# Substitutions in a minibinder against a clostridial SGNH/GDSL hydrolase

The target is an SGNH/GDSL hydrolase family protein from a Clostridia bacterium: MEYIKNPLYGKRAVFDGDSICQGSPSAGILPWANLIGDKNCMEWKNYGVGGGTVTAEVYVASTGNPRHWVSRTIDRIHNEFSSLDYLILEGGTNDADLLIDEPERFGELDPADFSGNYDDTTFTGACESLFYKATSYYPCAKIGFIVAHKMGRPAGGYGADYKRRKFFLRAIEVCKKWGIPYIDLWESAPLNPSLEAYYDPKLSCEENEAAGKCYIDGQHLTTHGYKVLTDKIEAWMMTL

The starting binder has 76 residues: MRFRDLSEDEQMKLLDEHVPELSEKDKKRLMRSVVVDEGNGGGPASEPPKAGSPAVQALARAYNSFRAILKKILGR

In silico complex, binder last:
């Protein structure tokens, strides 16, 4: 009988997403890619970029240039990595924040359409395009999607913003259509920006970090917040 | 005090006062964009492909003008 070995050890992994995926490594706050990749001696790269979206044609306000968008970035990933063991994707937070008032950009899901021809200027079509490409480019990889933890809106305090759940629930529907395993951190992680144990809105980002809270600003995470989420993500990745 | 610390009503009041020429939809786009980009340290770095339409570029000019006003009013 062979011992059950660590399925992550020495494997090649790519991570992509927005600011939650990117983390704040220049401030010493390492995200799950760094923590999982280093702990398990992986060959890893993190493509996450703050302000990023899954949806195409969402623009950086100050420049009018397109944001980092995950449904296109996967093409760049594929050009750089002909094969992967793990592809771990995250997104939808900024899509929700930027597109909630533009219902025509939400898109429709046709559960029977596997053509690969989707309107990636809609959130739904962009999620479909992303998973179509992920499964087409990496048919042998373990592909997973991380659905975001509870987050407050930057405006109006630190209460969990339920309006984002519309986008996250749609991403889950697309995951189910494409057979993409997901972890729903809203439901499976105890982090809650409404509770003082996890976040103090009277403290600065640096003070919340130093106090060992989970949130720096009710949305983005401290070192401790990433450790809590990373333990769950790592365990989930081992099931893929 | 940051713009994102204001209520949505207060945010819209500043937009109505300082960029009254914008449509309601474009004011909401500005409002959401300021909030998101303040959360990312003033906006993400991007490669400068000129991908935006003339309407997107016009909104970018309005955004930059409004940010300048916010720096005067809010001290940032």
């Amino acid at each position: 009988m062979e011992y059950i070995k660590n399925p992550l050890y020495g494997k090649r992994a790519v991570f992509d997403g927005d600011s939650i995926c990117q983390g704040s490594p220049s401030a010493g706050i390492l995200p799950w890619a760094n923590l999982i990749g280093d702990k398990n001696c992986m060959e890893w790269k993190n493509y996450g970029v703050g302000g990023g979206t899954v949806t195409a044609e969402v623009y950086v306000a100050s420049t009018g240039n397109p944001r980092h968008w995950v449904s296109r970035t996967i093409d760049r990933i594929h050009n750089e990595f002909s094969s992967l063991d793990y592809l771990i994707l995250e997104g939808g937070t900024n899509d929700a924040d930027l597109l909630i008032d533009e219902p025509e950009r939400f898109g429709e899901l046709d559960p029977a359409d596997f053509s690969g021809n989707y309107d990636d200027t809609t959130f739904t079509g962009a999620c479909e395009s992303l998973f179509y490409k992920a499964t087409s480019y990496y048919p042998c990889a373990k592909i997973g999607f991380i659905v975001a933890h509870k987050m407050g809106r930057p405006a109006g305090g630190y209460g969990a913003d339920y309006k984002r759940r519309k986008f996250f629930l749609r991403a889950i529907e697309v995951c189910k259509k494409w057979g993409i395993p997901y972890i729903d951190l809203w439901e499976s992680a105890p982090l809650n920006p409404s509770l003082e144990a996890y976040y103090d809105p009277k403290l600065s980002c640096e003070e919340n970090e130093a106090a060992g809270k989970c949130y720096i600003d009710g949305q983005h995470l401290t070192t401790h917040g990433y450790k809590v989420l990373t333990d769950k993500i790592e365990a989930w990745m081992m099931t893929l | 005090m940051r713009f994102r610390d204001l209520s949505e009503d207060e945010q819209m009041k500043l937009l109505d006062e300082h960029v009254p020429e914008l449509s309601e939809k474009d004011k909401k786009r500005l409002m959401r964009s300021v909030v998101v980009d303040e959360g990312n340290g003033g906006g993400p770095a991007s490669e400068p492909p000129k991908a935006g339409s003339p309407a997107v570029q016009a909104l970018a000019r309005a955004y930059n003008s409004f940010r300048a006003i916010l720096k005067k009013i809010l001290g940032r």

The site consists largely of target loops, spanning Val49 to Gly51, Tyr59 to His68, Pro154 to Gly156 and the region around Asp217, beside an acidic patch of Asp101, Glu102 and Glu104. The binder meets it mainly through its N-terminal loop and its second and third helices.

All structures and binding changes here are computed, not measured. Each design is compared with the baseline, the best sequence up to that point.

## Ala45Asp and Ser46Asp

In the binder's central loop, Ala45 grazes target Val49, and Ser46 grazes target Val60, Asn65 and Pro66. With both changed to aspartate, predicted affinity comes out about even, and the baseline stays. Asp45 forms a salt bridge with target Arg76, which Asp46 brushes, but the charge pairing brings no evident gain.

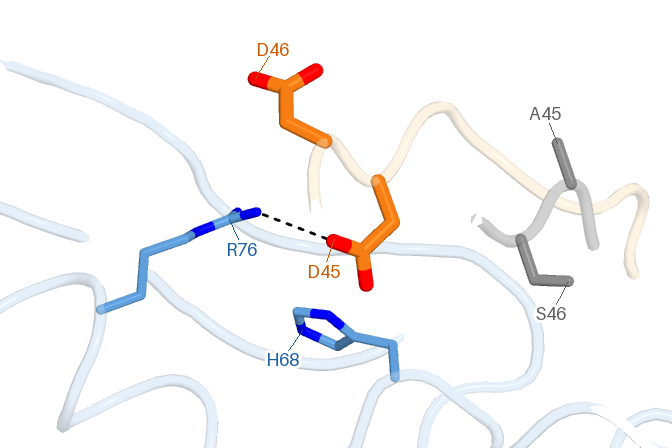
Ser46Asp and Ala45Asp near His68 and Arg76, with the old binder overlaid on the new pose; old side chains are gray, new ones orange and target residues blue. The close-ups each come from a single predicted structure, whose polar contacts are dashed; the description keeps to bonds found in a majority of the models.

## Leu6Lys and Asp37Glu

Leu6, in the N-terminal loop, brushes target Ala155 and Gly156, while Asp37 in helix 2 forms a salt bridge with target Arg67. Predicted target engagement is comparable to the baseline, which is retained. Lys6 only grazes target Gly157. Glu37 preserves the bridge, suggesting that either acid can reach the arginine.

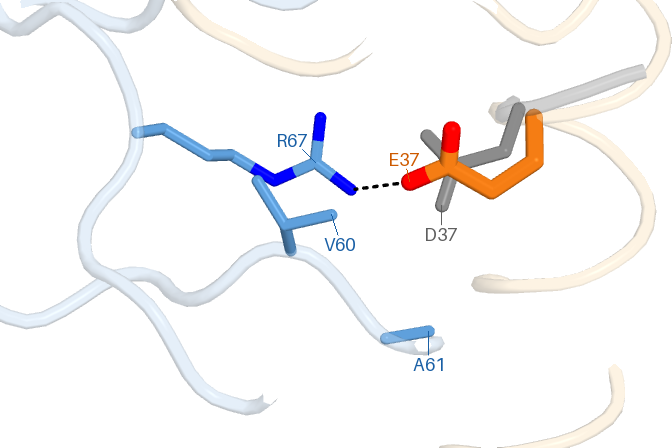
Asp37Glu with target Val60, Ala61 and Arg67.

## Arg4Gln, Lys28Arg, Val36Ile and Asp37Thr

Binder Arg4 contacts target Pro154, Ala155 and Asp217. In helix 2, Lys28, Val36 and Asp37 meet target Asp101, Leu98 and Arg67, respectively. For predicted binding, these substitutions are very harmful and are discarded.

The pose shifts. Arg28 bridges to target Asp101, Ile36 adds target Asp97, and Thr37 meets target Gly50 and Gly51. Losing the salt bridges at positions 4 and 37 probably outweighs these gains.

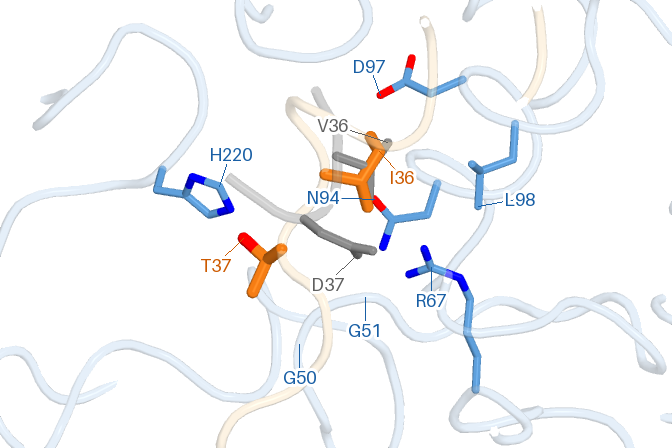
Val36Ile and Asp37Thr with target residues including Gly50, Gly51, Arg67, Asp97 and Leu98.

## Glu47Asp

Glu47, in the binder's central loop, has no persistent target contact at this stage. Glu47Asp is expected to bind neither more tightly nor more loosely, leaving the baseline unchanged. The shorter acid pairs with target Arg76, again without a clear benefit.

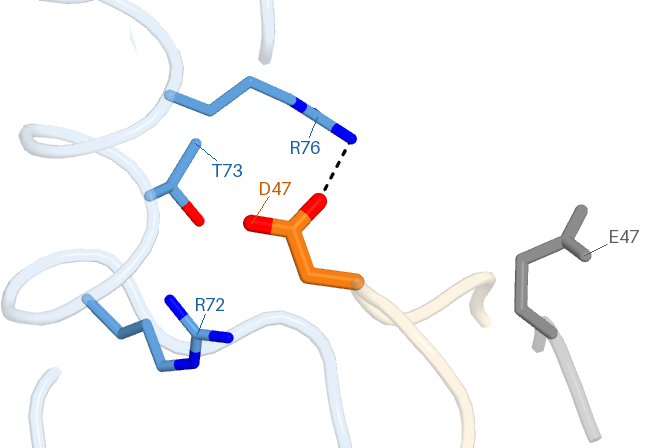
Glu47Asp near target Arg72, Thr73 and Arg76, with the old binder overlaid on the new pose.

## Pro49Gly

Pro49, in the same binder loop, rests against target Asn65. The Pro49Gly sequence is predicted to bind more tightly and becomes the baseline.

Gly49 makes no lasting contact itself. However, binder Glu47 now lies against and hydrogen-bonds to target His68, and binder Gln57 hydrogen-bonds to the backbone of target Gly64. Removing proline's rigid ring plausibly lets the loop settle into a better fit.

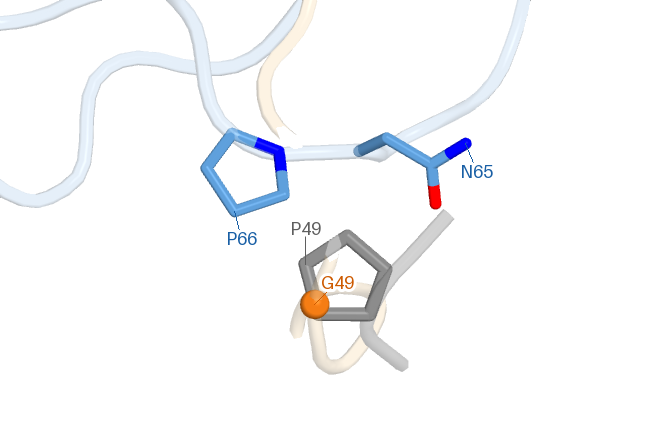
Pro49Gly with target Asn65 and Pro66.

## Arg29Asn, Ala45Gln, Glu47His and Gly52Tyr

Arg29 in helix 2 pairs with target Glu102. In the loop, Ala45 grazes target Val60, Glu47 engages target Pro66 through His68 and Arg76, and Gly52 shares a backbone hydrogen bond with target Gly64. The combination appears strongly detrimental to modelled binding and is dropped.

Gln45 reaches target Val49, and Tyr52 reaches target Asn65 and Pro66. These contacts apparently cannot replace the salt bridges lost at positions 29 and 47 and the backbone bond lost at 52.

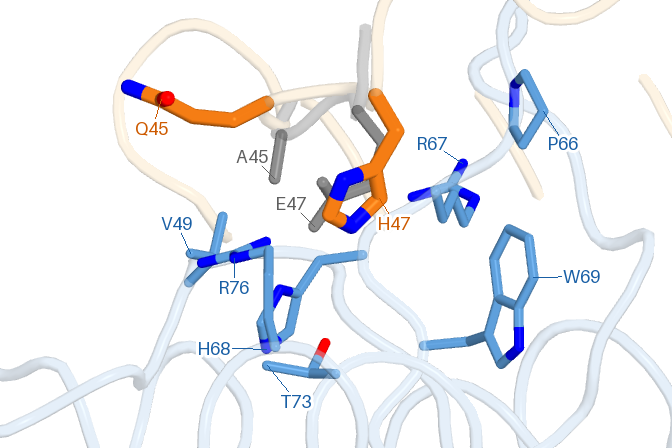
Glu47His and Ala45Gln with target residues including Val49, Pro66, His68 and Arg76.

## Gln11Leu, Gly42Asp, Gly43Asp and Ala45Lys

Gln11 in helix 1 and the loop residues Gly42 and Gly43 lack stable target contacts, while Ala45 grazes target Val60. This variant's predicted affinity comes out ahead, and all four substitutions carry forward.

Asp43 hydrogen-bonds to target Ser62, Asp42 and Lys45 touch the target lightly, and Leu11 stays clear. The new bond may help secure the loop, although its contribution is not isolated.

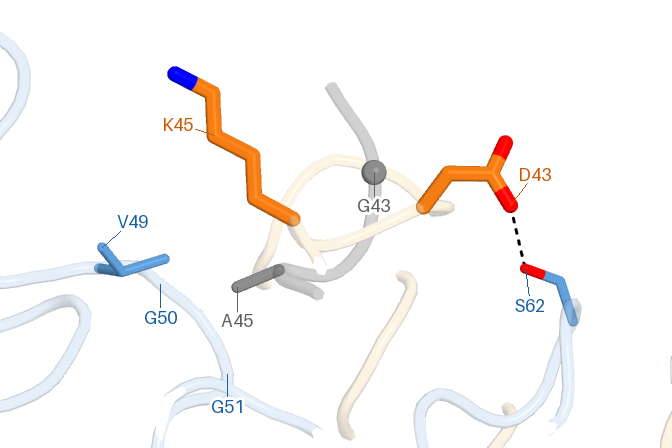
Ala45Lys and Gly43Asp with target Val49, Gly50, Gly51 and Ser62.

## Gly39Arg, Asn40His, Pro44Gly and Glu47Ile

In helix 2, Gly39 brushes target His220, and Asn40 sits against target Gly50 while hydrogen-bonding to the Gly51 backbone. Pro44 lightly touches both glycines, and Glu47 holds target His68 and Arg76. Predicted engagement is reduced, so the baseline stands.

Arg39 finds no partner, and His40 and Gly44 make only faint contact. Ile47 keeps the backbone bond to target Pro66 but loses the His68 hydrogen bond and Arg76 bridge. The combined loss of polar contacts is a likely cause.

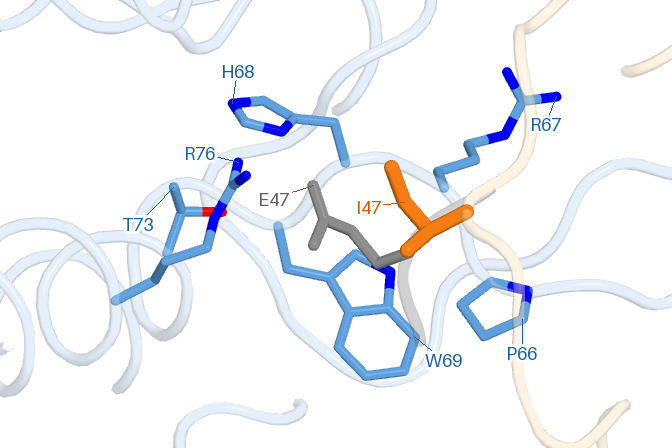
Glu47Ile with target residues including Pro66, Arg67, His68 and Arg76.

## Met1Lys and Asp16Asn

Neither Met1, at the binder's N terminus, nor Asp16, in helix 1, contacts the target consistently. For predicted binding, the pair is beneficial and enters the baseline. The new residues also stay off the target. The binder becomes more positive, but the contacts do not explain the gain.

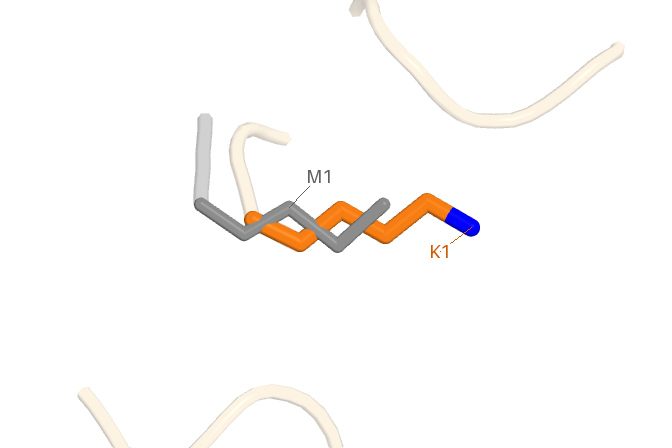
Met1Lys, with no target residue close enough to be drawn.

## Lys25Arg, Lys27Arg, Pro44Asp and Gly49Ala

In helix 2, Lys25 meets target Glu102 and Glu104, while Lys27 has no regular partner. In the loop, Pro44 rests on target Gly51 and Val60, and Gly49 grazes target Pro66. The changes are expected to give a much looser binder and are not kept.

Arg25 bridges both glutamates, Arg27 remains free, and Ala49 touches only lightly. Asp44 loses the proline's packing, and binder Asp43 loses its bond to target Ser62, so a disturbed loop may be responsible.

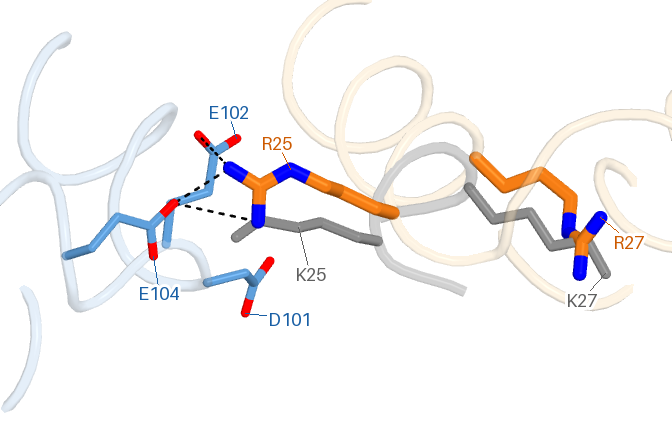
Lys25Arg and Lys27Arg with target Asp101, Glu102 and Glu104.

## Arg2Trp and Pro44Trp

Binder Arg2 skims target Tyr199, Pro201 and Asp217, and Pro44 lies on target Gly51 and Val60. The sequence with two tryptophans is predicted to bind far more loosely and is set aside.

Trp2 makes no lasting contact, while Trp44 covers target Gly50 and Val60. Binder Arg4 loses its hydrogen bond to the target Asp217 backbone, and binder Asn40 leaves target Gly50. The large rings may displace useful neighbors.

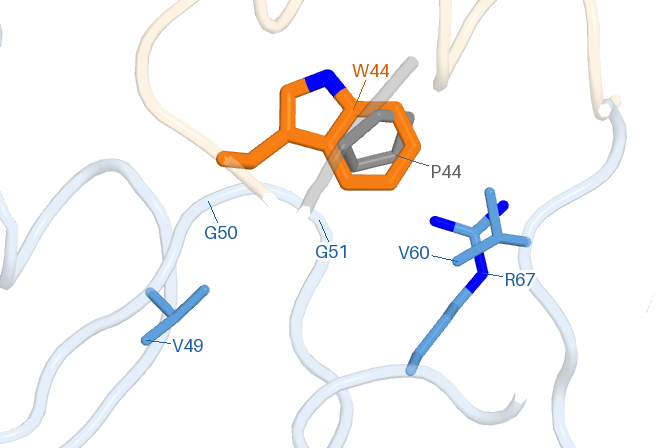
Pro44Trp with target Val49, Gly50, Gly51, Val60 and Arg67.

## Arg4Met and Ala51Thr

Binder Arg4 lies against target Pro154 and holds target Asp217 through a salt bridge and a hydrogen bond to its backbone. Ala51 skims the target loop around Gly64. The pair appears highly detrimental to predicted binding and is rejected.

Thr51 still makes only light contact. Met4 touches Asp217 but can form neither polar interaction, which probably matters. Binder Asn40 and Asp43 also lose their hydrogen bonds.

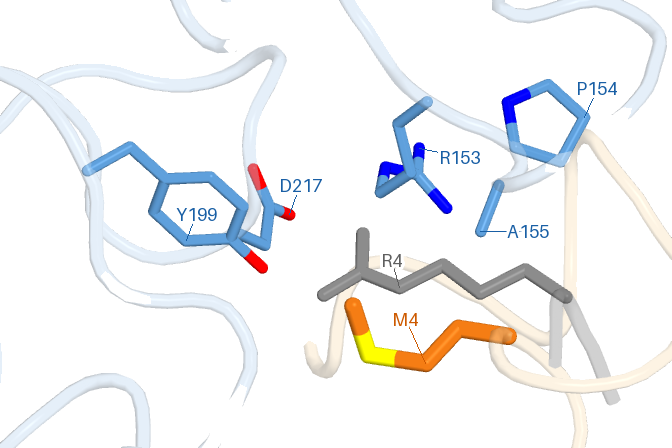
Arg4Met with target Arg153, Pro154, Ala155, Tyr199 and Asp217.

## Asp37Ser

Asp37 supplies helix 2's salt bridge to target Arg67. The predicted affinity of Asp37Ser falls far behind the baseline, so aspartate stays.

Ser37 has no stable contact, and binder Asn40 loses its bond to target Gly51. Since glutamate was tolerated and threonine accompanied a large loss, this single substitution points to a need for negative charge here.

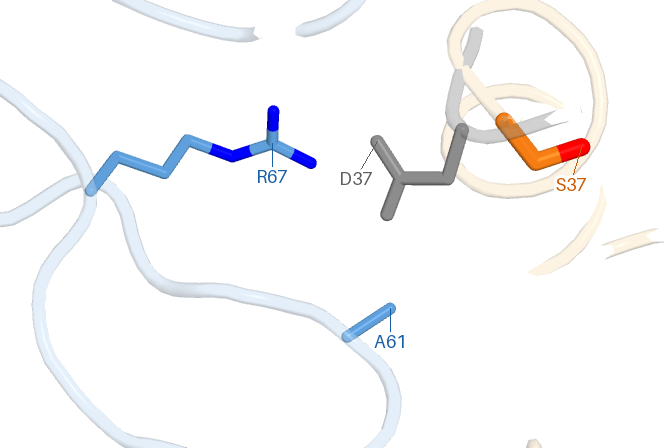
Asp37Ser with target Ala61 and Arg67.

## Ser33Glu, Val36Glu, Gly39Leu and Pro44Tyr

In helix 2, Ser33 grazes target Ala61 and Leu98, Val36 sits against target Asp97 and Leu98, and Gly39 brushes target His220. Pro44 rests on target Gly51 and Val60. Predicted engagement is sharply reduced, and the baseline is kept.

Glu33 gains a bridge to target Arg67, Leu39 touches lightly, and Tyr44 covers target Gly50 and Gly51. Glu36 gives up valine's packing, perhaps repelled by target Asp97. Binder Arg4 also loses its bridge to target Asp217.

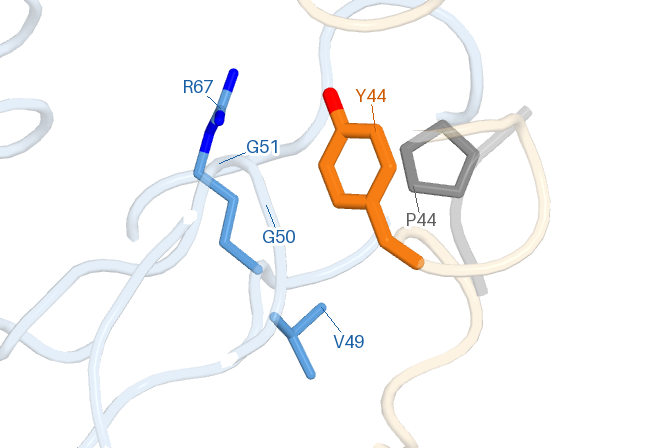
Pro44Tyr near target Val49, Gly50, Gly51 and Arg67, with the old binder overlaid on the new pose.

## Arg2Gln, Arg4Phe, Glu8Thr and Glu47Ala

Binder Arg2 skims target Asp217, Arg4 pairs with it, Glu8 touches target Gly156, and Glu47 holds target His68 and Arg76. For predicted binding, this set is severely harmful and is discarded.

Gln2 and Thr8 lose contact, Phe4 merely brushes target Arg153, and Ala47 retains only the backbone bond to target Pro66. Removing two charged anchors together likely explains much of the loss.

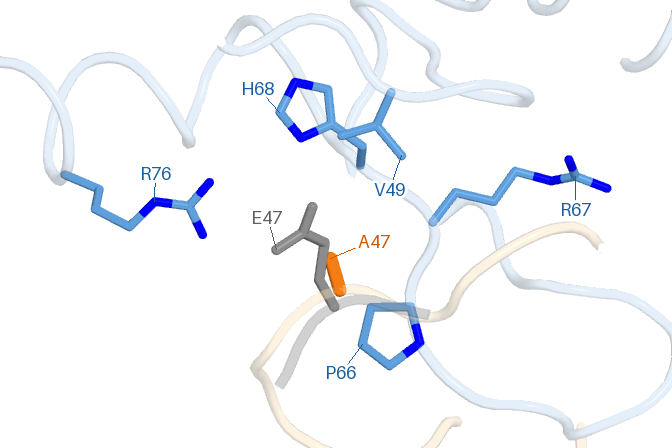
Glu47Ala with target Val49, Pro66, Arg67, His68 and Arg76.

## Asp5Asn and Val35Lys

Asp5, in the N-terminal loop, has no steady partner, while Val35 in helix 2 rests on target Ala155. The pair is expected to loosen binding and is not adopted.

Asn5 and Lys35 only graze Ala155, and binder Arg4 loses its bond to the target Asp217 backbone. Lysine may suit this nonpolar spot poorly, especially beside target Arg153.

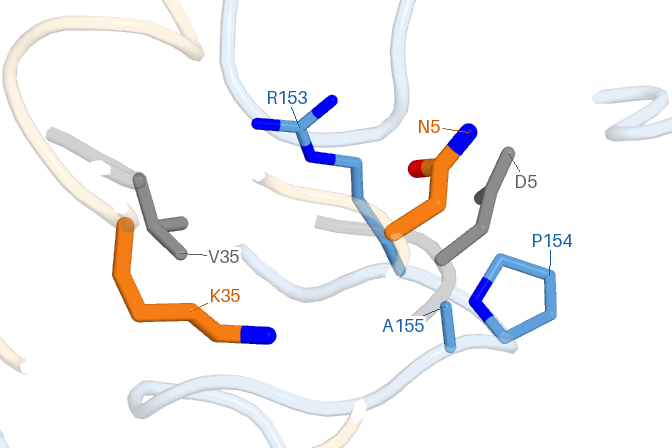
Val35Lys and Asp5Asn with target Arg153, Pro154 and Ala155.

## Glu47Leu and Gly52Thr

Binder Glu47 bonds to target Pro66, His68 and Arg76, and Gly52 bonds to the target Gly64 backbone. The substituted sequence is predicted to bind more loosely, so both original residues remain.

Leu47 lies against target Arg67, His68 and Arg72 but forfeits the side-chain hydrogen bond and salt bridge. Thr52 loses the Gly64 bond. Nonpolar packing seems an inadequate replacement.

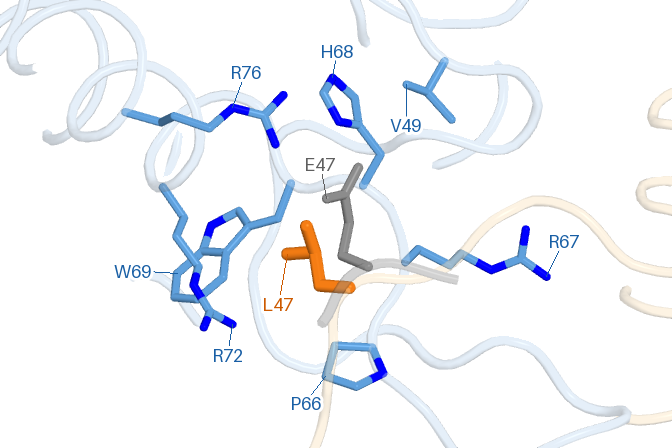
Glu47Leu with target residues including Arg67, His68, Arg72 and Arg76.

## Leu6Tyr and Gly39Gln

Binder Leu6 now has no consistent target contact, and Gly39 brushes target His220. These substitutions appear detrimental to modelled binding and are left out.

Tyr6 stays clear and Gln39 settles against His220, while binder Val35 leaves target Ala155. The contacts offer no clear explanation, though all three designs that enlarge position 39 fare worse.

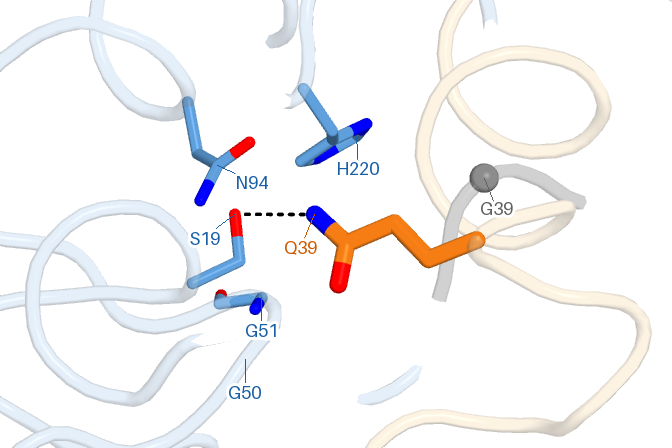
Gly39Gln with target Ser19, Gly50, Gly51, Asn94 and His220.

## Final design and interface requirements

The best design combines Met1Lys, Gln11Leu, Asp16Asn, Gly42Asp, Gly43Asp, Ala45Lys and Pro49Gly. It is predicted to bind far better than the starting binder, with a confidently modelled interface.

Its sequence is: KRFRDLSEDELMKLLNEHVPELSEKDKKRLMRSVVVDEGNGDDPKSEPGKAGSPAVQALARAYNSFRAILKKILGR

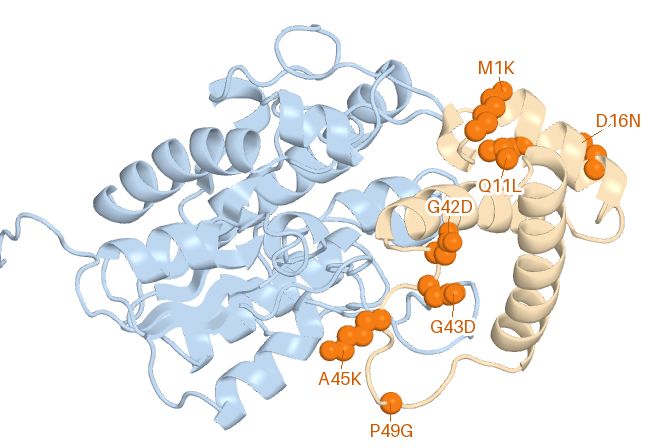
The final complex, with the target pale blue, the binder pale orange and side chains that differ from the start as orange spheres.

The predictions favor three charged anchors on the binder: an acid at 37 for target Arg67, arginine at 4 for target Asp217, and glutamate at 47 for target His68 and Arg76. Only the first is isolated by a charge-removing single substitution. Basic residues at binder positions 25, 28, 29 and 32 complement the target's acidic patch.

In the central loop, the predictions favor glycine over proline at 49, along with Asp43 for target Ser62, Pro44 for target Val60, and Gly52 for target Gly64. In helix 2, Asn40 bonds to target Gly51, and the compact, nonpolar Val35 and Val36 suit target Ala155 and Leu98. Binder Val56, Ala60, Tyr63 and Asn64 cover the target's Tyr59 to Gly64 loop but were never varied.

The modelled results argue against neutralizing the anchors and, on evidence from combined substitutions only, against charging positions 35 and 36 or adding bulk at 39, 44 and 52. Extra salt bridges do not by themselves improve predicted binding, and preserving the established ones appears to matter more.